# Shaping a minibinder interface, replacement by replacement

The target comes from a Planctomycetaceae carboxypeptidase regulatory-like domain-containing protein.

Target sequence: MNSRLAVFTLFLTTSATLCGCGGEAPYTGDTRFPLTGKIVYRAEPISSGTLSLVPESGGLNPSGGTITNGEFRIPEEKGPNKGRYRVQVYWHKPTGKKIKDSDTGEEIDQVEQVIPPKYNDATELTVDITGDPEKDKLELTLQ

Starting binder, 92 residues: MLLQKIRIEDKKEGMIYLIFVELNKEKNILYFTLYGRDKDKKEPLSIVQSDGFHYKEGPVTKERMKEGFELFKAMVEDNYPSIDSKKLIFNV

The predicted pose of the binder on its target:
């Protein structure tokens, strides 16, 4: 009574002509690699920020993580695939004020974005992930 | 413009998450912001993740919003695996 599983398996096996062919893995979008790095903005380490890795092209997994005191570490299981990514850097600094969300009743720290758009929403930053952790390091000095 | 709010209680990790999906039509940017707090500490939600998708070639269409949400959802699944991803539903 597993016709859906059998069809799904046959469908995956048909797609897996990409997968099971003699040693050359068609899984190029599936393998993930660790990524570490350091980021400073105007000579100040980003104390508490976020990093997003947005695929330049289809077939890649997005990735990202938290920047703590100018450093980030994305472990292998959450890391990017081999390929080119756009890099978005955010540093949301608390203003000291609180906002109450009327729909949920939750209090939220009010924050402001201090990183210019050319490093996040309109990012000009890219990184090429090669799959070699000794070469795949992201160190950014943002102005 | 706020498009959607998603509130998630993560009982495994004892966390409350709130996701804002926002559109800036003037800049053609779709924003996703994830806030979180420990369920038991009764403190304000603080930001833990933020993404933006800038569409230089024209407006953020419904198709572009869906693509952006799927990228954000994949990132949440990867970075916050205890969050039940079935609750990440885009309703716009």
């Amino acid at each position: 009574m597993n016709s859906r599983l059998a069809v799904f398996t046959l469908f995956l096996t048909t797609s897996a002509t990409l997968c099971g062919c003699g040693g050359e893995a068609p899984y190029t979008g599936d393998t993930r690699f660790p990524l570490t790095g350091k980021i400073v903005y105007r000579a100040e380490p980003i104390s508490s920020g976020t990093l997003s890795l947005v695929p330049e092209s289809g077939g890649l997994n997005p990735s990202g993580g938290t920047i703590t005191n100018g450093e980030f570490r994305i472990p292998e299981e959450k890391g990017p695939n081999k390929g080119r990514y756009r890099v978005q850097v955010y540093w949301h600094k608390p203003t000291g004020k609180k906002i109450k969300d009327s729909d949920t009743g939750e209090e939220i720290d009010q924050v402001e974005q201090v990183i210019p758009p050319k490093y996040n929403d309109a990012t000009e930053l890219t990184v090429d992930i090669t799959g070699d952790p000794e070469k795949d390091k992201l160190e950014l000095t943002l102005q | 413009m706020l498009l959607q709010k998603i509130r998630i209680e993560d009982k495994k990790e004892g966390m409350i998450y709130l996701i804002f999906v926002e559109l800036n039509k003037e800049k053609n940017i779709l924003y996703f912001t994830l806030y979180g707090r420990d369920k038991d500490k009764k403190e304000p939600l603080s930001i833990v993740q933020s993404d933006g998708f800038h569409y230089k070639e024209g407006p953020v269409t419904k198709e572009r919003m869906k693509e952006g949400f799927e990228l954000f959802k994949a990132m949440v699944e990867d970075n916050y695996p205890s969050i039940d991803s079935k609750k990440l539903i885009f309703n716009v």

The binder's fourth strand runs through the site, making backbone hydrogen bonds from L45 to target E107 and D109, and from S50 and G52 to target S52, Q88 and Y90. Binder K5, R7 and R37 meet an acidic patch formed by target D101, D103 and E106. Binder Y31 reaches target D121, and the binder's helix rests against target P55, P62 and S63.

All structures and binding changes here are computed, with none measured experimentally. Each mutant alters the binder and is compared with the baseline, the best design so far.

## 1. S50T

Against the baseline, S50T is predicted to make a poorer binder. Binder S50 lies against target Y90 and hydrogen-bonds through the backbone to target S52. Threonine adds only a methyl group, but the mutant cannot be placed reliably on the target, so the cause is unclear. Serine stays.

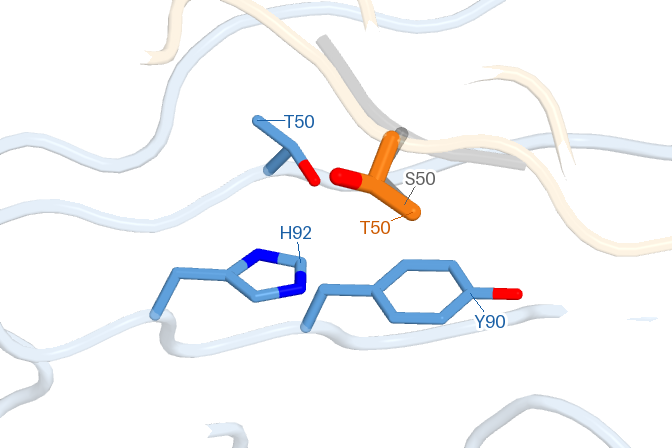
S50T laid onto the earlier pose, with the old side chain gray, the new one orange, and target T50, Y90 and H92 blue. Each close-up shows one of several predicted models, with close polar atoms joined by dashes; the text counts only contacts that most of the models share.

## 2. S50R

Given S50R, the mutant is expected to fall far short of the baseline in binding. Again no trustworthy arrangement emerges. A long, charged side chain may be hard to accommodate beside target Y90, and the replacement is dropped.

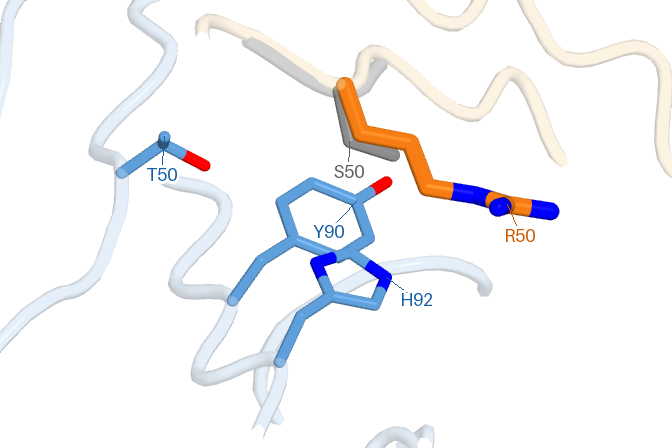
S50R laid onto the earlier pose, near target T50, Y90 and H92.

## 3. Y31R

The modelled grip of the Y31R mutant tightens greatly. On the binder's third strand, tyrosine touches and hydrogen-bonds to target D121, whereas arginine forms a salt bridge with it. A flexible polar side chain may suit this loop aspartate better than a rigid aromatic ring does. Y31R joins the baseline.

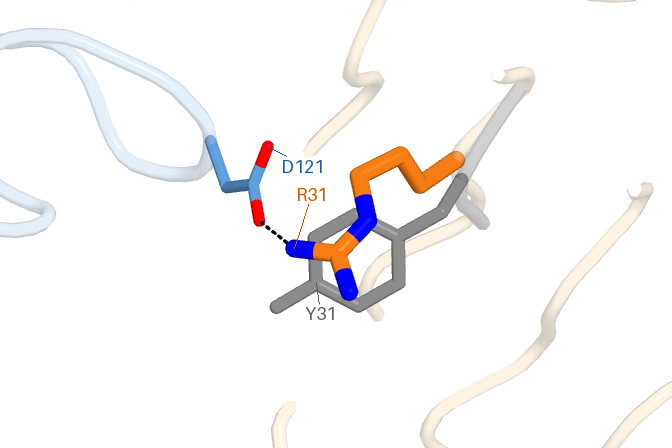
Y31R beside target D121.

## 4. S46K

If S46K is introduced, the prediction is improved binding. Both serine and lysine at this fourth-strand position only graze target D109, so direct contacts explain little. Longer-range attraction between lysine and that aspartate may contribute. S46K is carried forward.

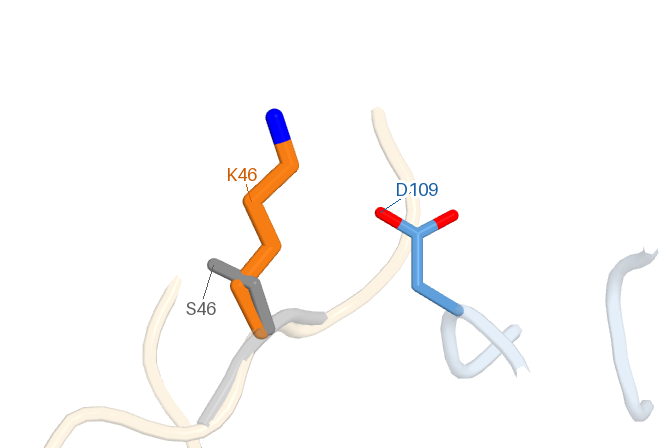
S46K near target D109, with the old binder laid onto the new pose.

## 5. L45F/I47F

With L45F/I47F in place, the design is predicted to bind far worse. On the fourth strand, F45 keeps leucine's contacts, while F47 still touches target H92 and adds target V111. However, the binder shifts, and its K5 and R7 lose packing against target D103, T104 and E106. The larger rings may lever the first strand away, though neither can be blamed alone. Both are dropped.

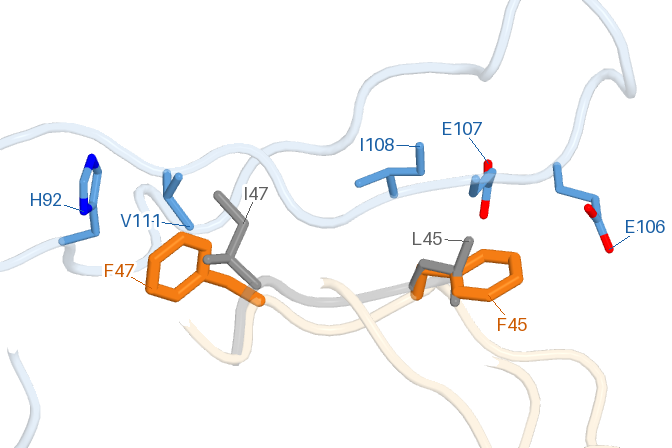
L45F/I47F among target H92, E106, E107, I108 and V111, with the old binder laid onto the new pose.

## 6. N79D

N79D is predicted to leave a far poorer binder than the baseline. In the binder's helix, asparagine brushes target G64 and K78, while aspartate brushes only the lysine. The pose moves, costing binder S50 its contacts with target Y90 and H92, and binder R7 its packing on target E106. A charge that gains no salt bridge may be costly here. Asparagine stays.

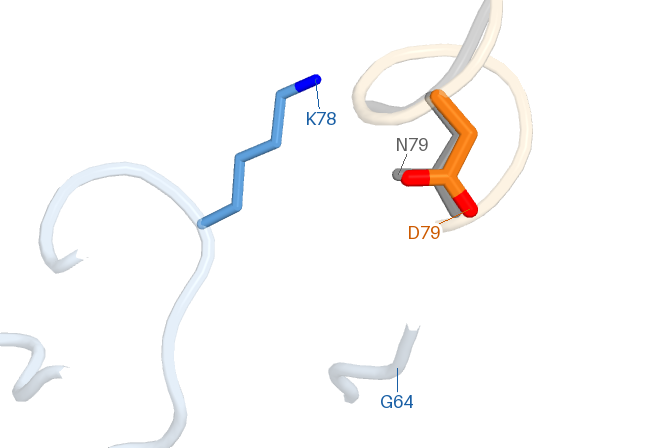
N79D near target G64 and K78.

## 7. L45H

The L45H mutant is expected to roughly equal the baseline in binding. Histidine preserves leucine's backbone pairing and its packing against target E106 and I108, and adds a hydrogen bond to that glutamate. Binder L18 also gains contacts nearby. These additions bring no clear advantage, so leucine remains.

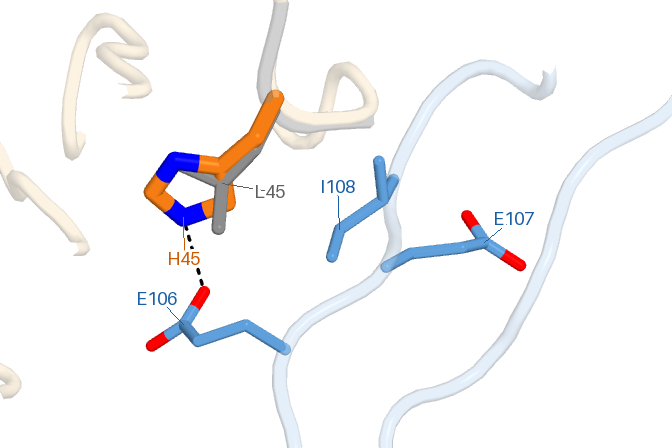
L45H beside target E106, E107 and I108.

## 8. L45V

The computed grip of the L45V mutant loosens sharply. Leucine covers target E106 and I108 where the strands pair, but the valine mutant has no dependable pose. This baseline may rely on packing that the shorter side chain cannot supply. The replacement is set aside.

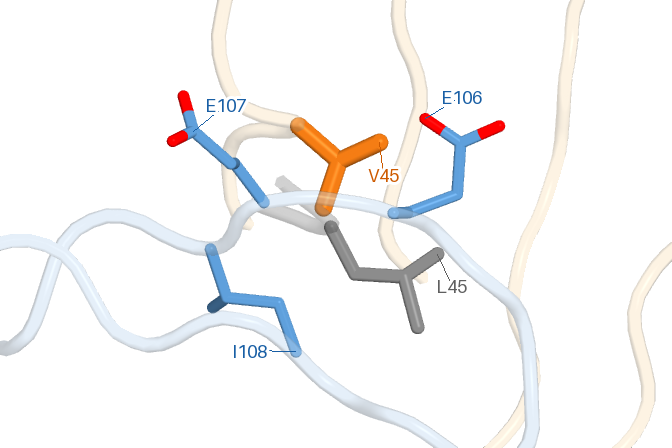
L45V with target E106, E107 and I108.

## 9. K86Y

If K86Y is introduced, predicted binding hardly changes. Neither lysine nor tyrosine in this binder loop makes lasting contact with the target, which probably explains why trading a charge for a ring matters so little. Lysine stays.

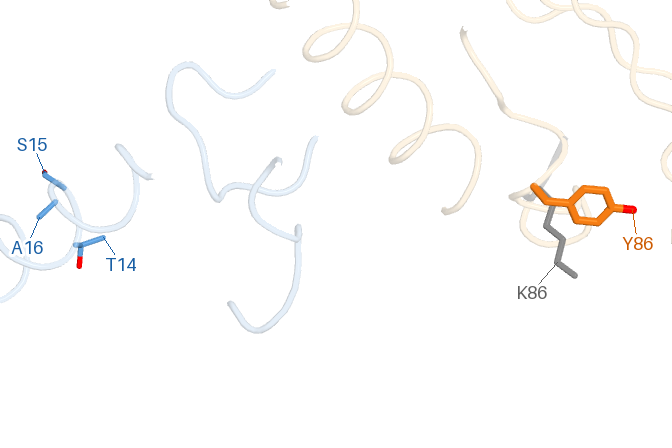
K86Y shown with target T14, S15 and A16.

## 10. A74V

With A74V in place, the design is expected to bind worse. Both side chains rest on target P62, so the contacts offer no clear cause. Valine is bulkier and less favorable in a helix, and either property could unsettle the binder's helix here. Alanine is kept.

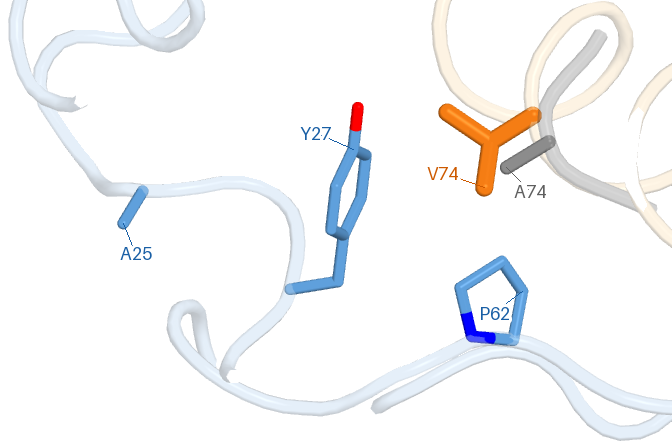
A74V near target A25, Y27 and P62.

## 11. L45K

Against the baseline, L45K is predicted to give a much poorer binder. The mutant finds no convincing placement, so its contacts cannot be read. One inference is that this baseline needs the packing against target E106 and I108, which a flexible, charged lysine supplies poorly. Leucine stays.

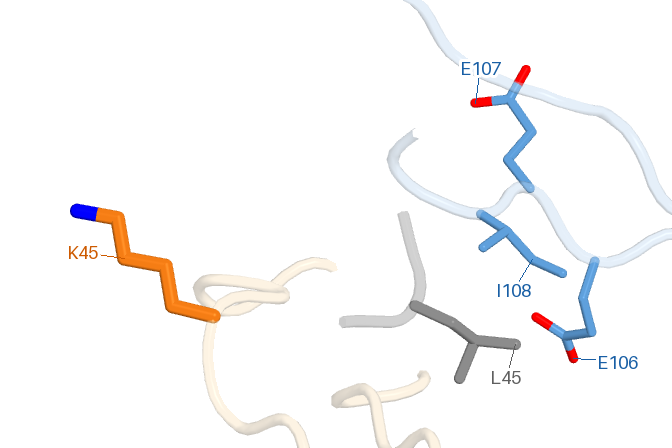
L45K laid onto the earlier pose, beside target E106, E107 and I108.

## 12. S50Q/D51M

Given S50Q/D51M, the mutant is expected to surpass the baseline in binding. Binder Q50 keeps serine's contacts with target S52, Y90 and H92. Next along the strand, M51 trades aspartate's hydrogen bond to target S52 for packing against target V54. In the helix, binder N79 gains a hydrogen bond to the target G64 backbone and binder D78 meets target K78, while binder M75 leaves target P62.

Replacing a charge with a nonpolar side chain beside a valine plausibly helps, but neither replacement is tested alone. Both join the baseline.

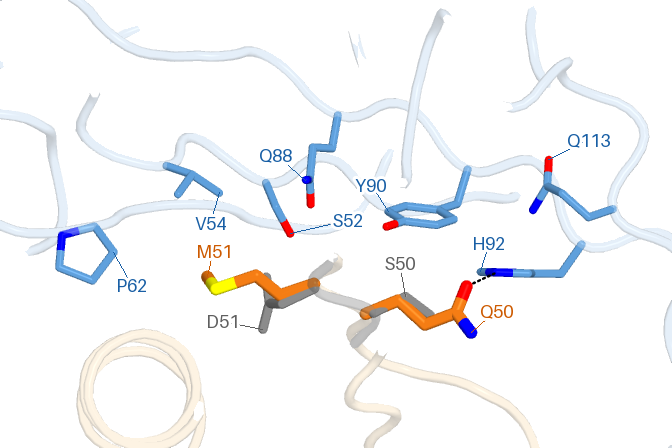
S50Q/D51M among target S52, V54, P62, Q88, Y90, H92 and Q113.

## 13. Q50V

The modelled grip of the Q50V mutant neither tightens nor loosens appreciably. Valine keeps the backbone bond to target S52 and the packing on target Y90, but cannot hydrogen-bond to target H92. That bond therefore seems dispensable in this baseline, which also accepts a branched side chain where the start fares worse with threonine. Glutamine remains.

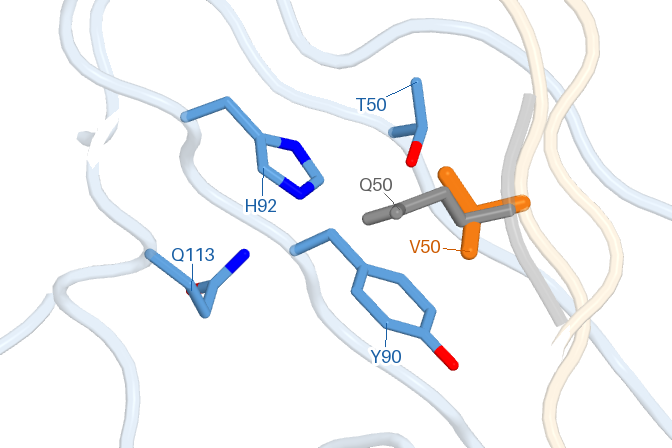
Q50V near target T50, Y90, H92 and Q113.

## 14. R7H/L45V

If R7H/L45V is introduced, the prediction is essentially unchanged binding. On the first strand, binder H7 replaces a salt bridge to target E106 with a hydrogen bond. Binder V45 still packs against target E106 and I108, but loses the backbone bond to target D109. Valine's earlier penalty is absent, which could reflect either R7H or the newer S50Q/D51M background. The pair is not adopted.

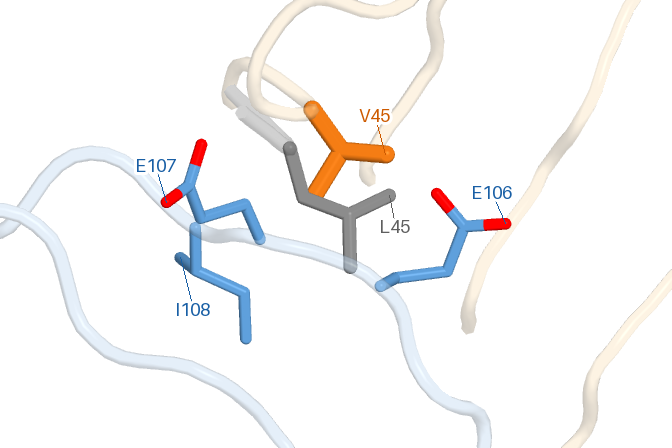
The L45V replacement of this pair, beside target E106, E107 and I108.

## 15. R31N

With R31N in place, the design is predicted to bind about as well. Asparagine still touches target D121, with a hydrogen bond in place of the salt bridge. Positive charge thus appears optional in this baseline, and the gain from Y31R may owe something to removing the ring. Arginine stays.

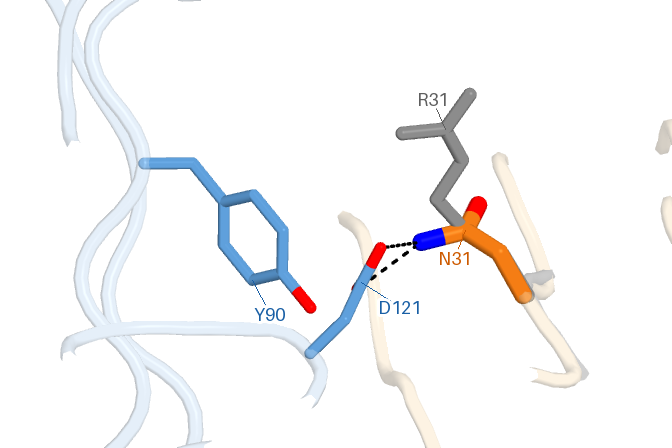
R31N near target Y90 and D121.

## 16. L45K

Against the present baseline, L45K is predicted to leave binding about unchanged. Lysine gives up leucine's packing and backbone pairing and forms a salt bridge with target D101. Binder K5 loses that partner, while binder R37 gains a bridge to target D103.

Only S50Q/D51M separates this design from mutant 11, suggesting that better anchoring farther along the strand makes position 45 more forgiving. Leucine is retained.

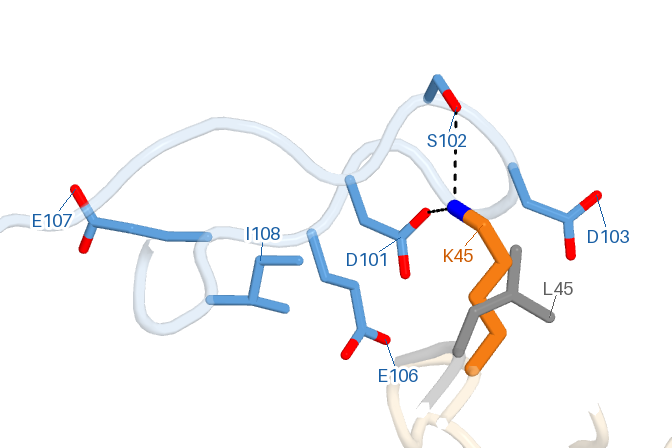
L45K among target D101, S102, D103, E106, E107 and I108.

## 17. D78N

Given D78N, the mutant is expected to roughly match the baseline in binding. This helix position exchanges a salt bridge with target R32 for hydrogen bonds to that arginine and the target K78 backbone. Elsewhere, binder H54 gains a backbone bond to target D121, while binder Q50 loses its bond to target S52 and binder F53 leaves target V54. Gains and losses may cancel, and aspartate stays.

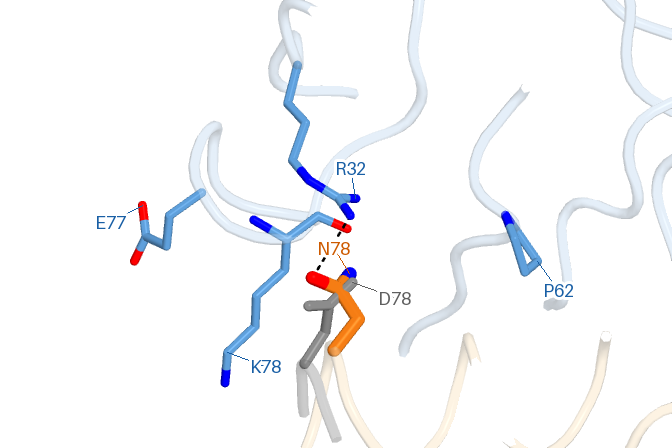
D78N near target R32, P62, E77 and K78.

## What this target wants

The best design is mutant 12, which carries Y31R/S46K/S50Q/D51M and is predicted to bind far better than the start, with a confidently modelled interface.

Final sequence: MLLQKIRIEDKKEGMIYLIFVELNKEKNILRFTLYGRDKDKKEPLKIVQQMGFHYKEGPVTKERMKEGFELFKAMVEDNYPSIDSKKLIFNV

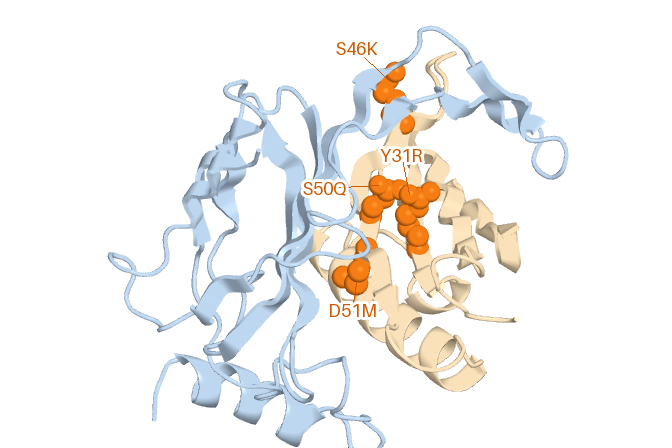
The final complex, with the target pale blue, the binder pale orange, and side chains that differ from the start as orange spheres.

The predictions favor a fourth strand that hydrogen-bonds to the target through the backbone at binder positions 45, 50 and 52. Along it, binder L45 and I47 provide moderately sized nonpolar packing against target I108 and H92. Glutamine or valine suits position 50 when methionine at 51 lies against target V54.

Around that strand, the favored design meets acidic residues with basic ones. Binder K5, R7 and R37 face the target's D101, D103 and E106 patch, and binder K46 forms a salt bridge with target D109 in the final model. Arginine or asparagine at binder position 31 suits target D121. The binder's helix does best with small A74 and neutral N79, and accepts aspartate or asparagine at 78, opposite target R32.

The predictions argue against paired phenylalanines at binder positions 45 and 47, valine at 74 and aspartate at 79. In the starting background, they also disfavor tyrosine at 31 and threonine or arginine at 50. Valine and lysine at 45 are tolerated only in designs carrying S50Q/D51M, so leucine is the safer choice there.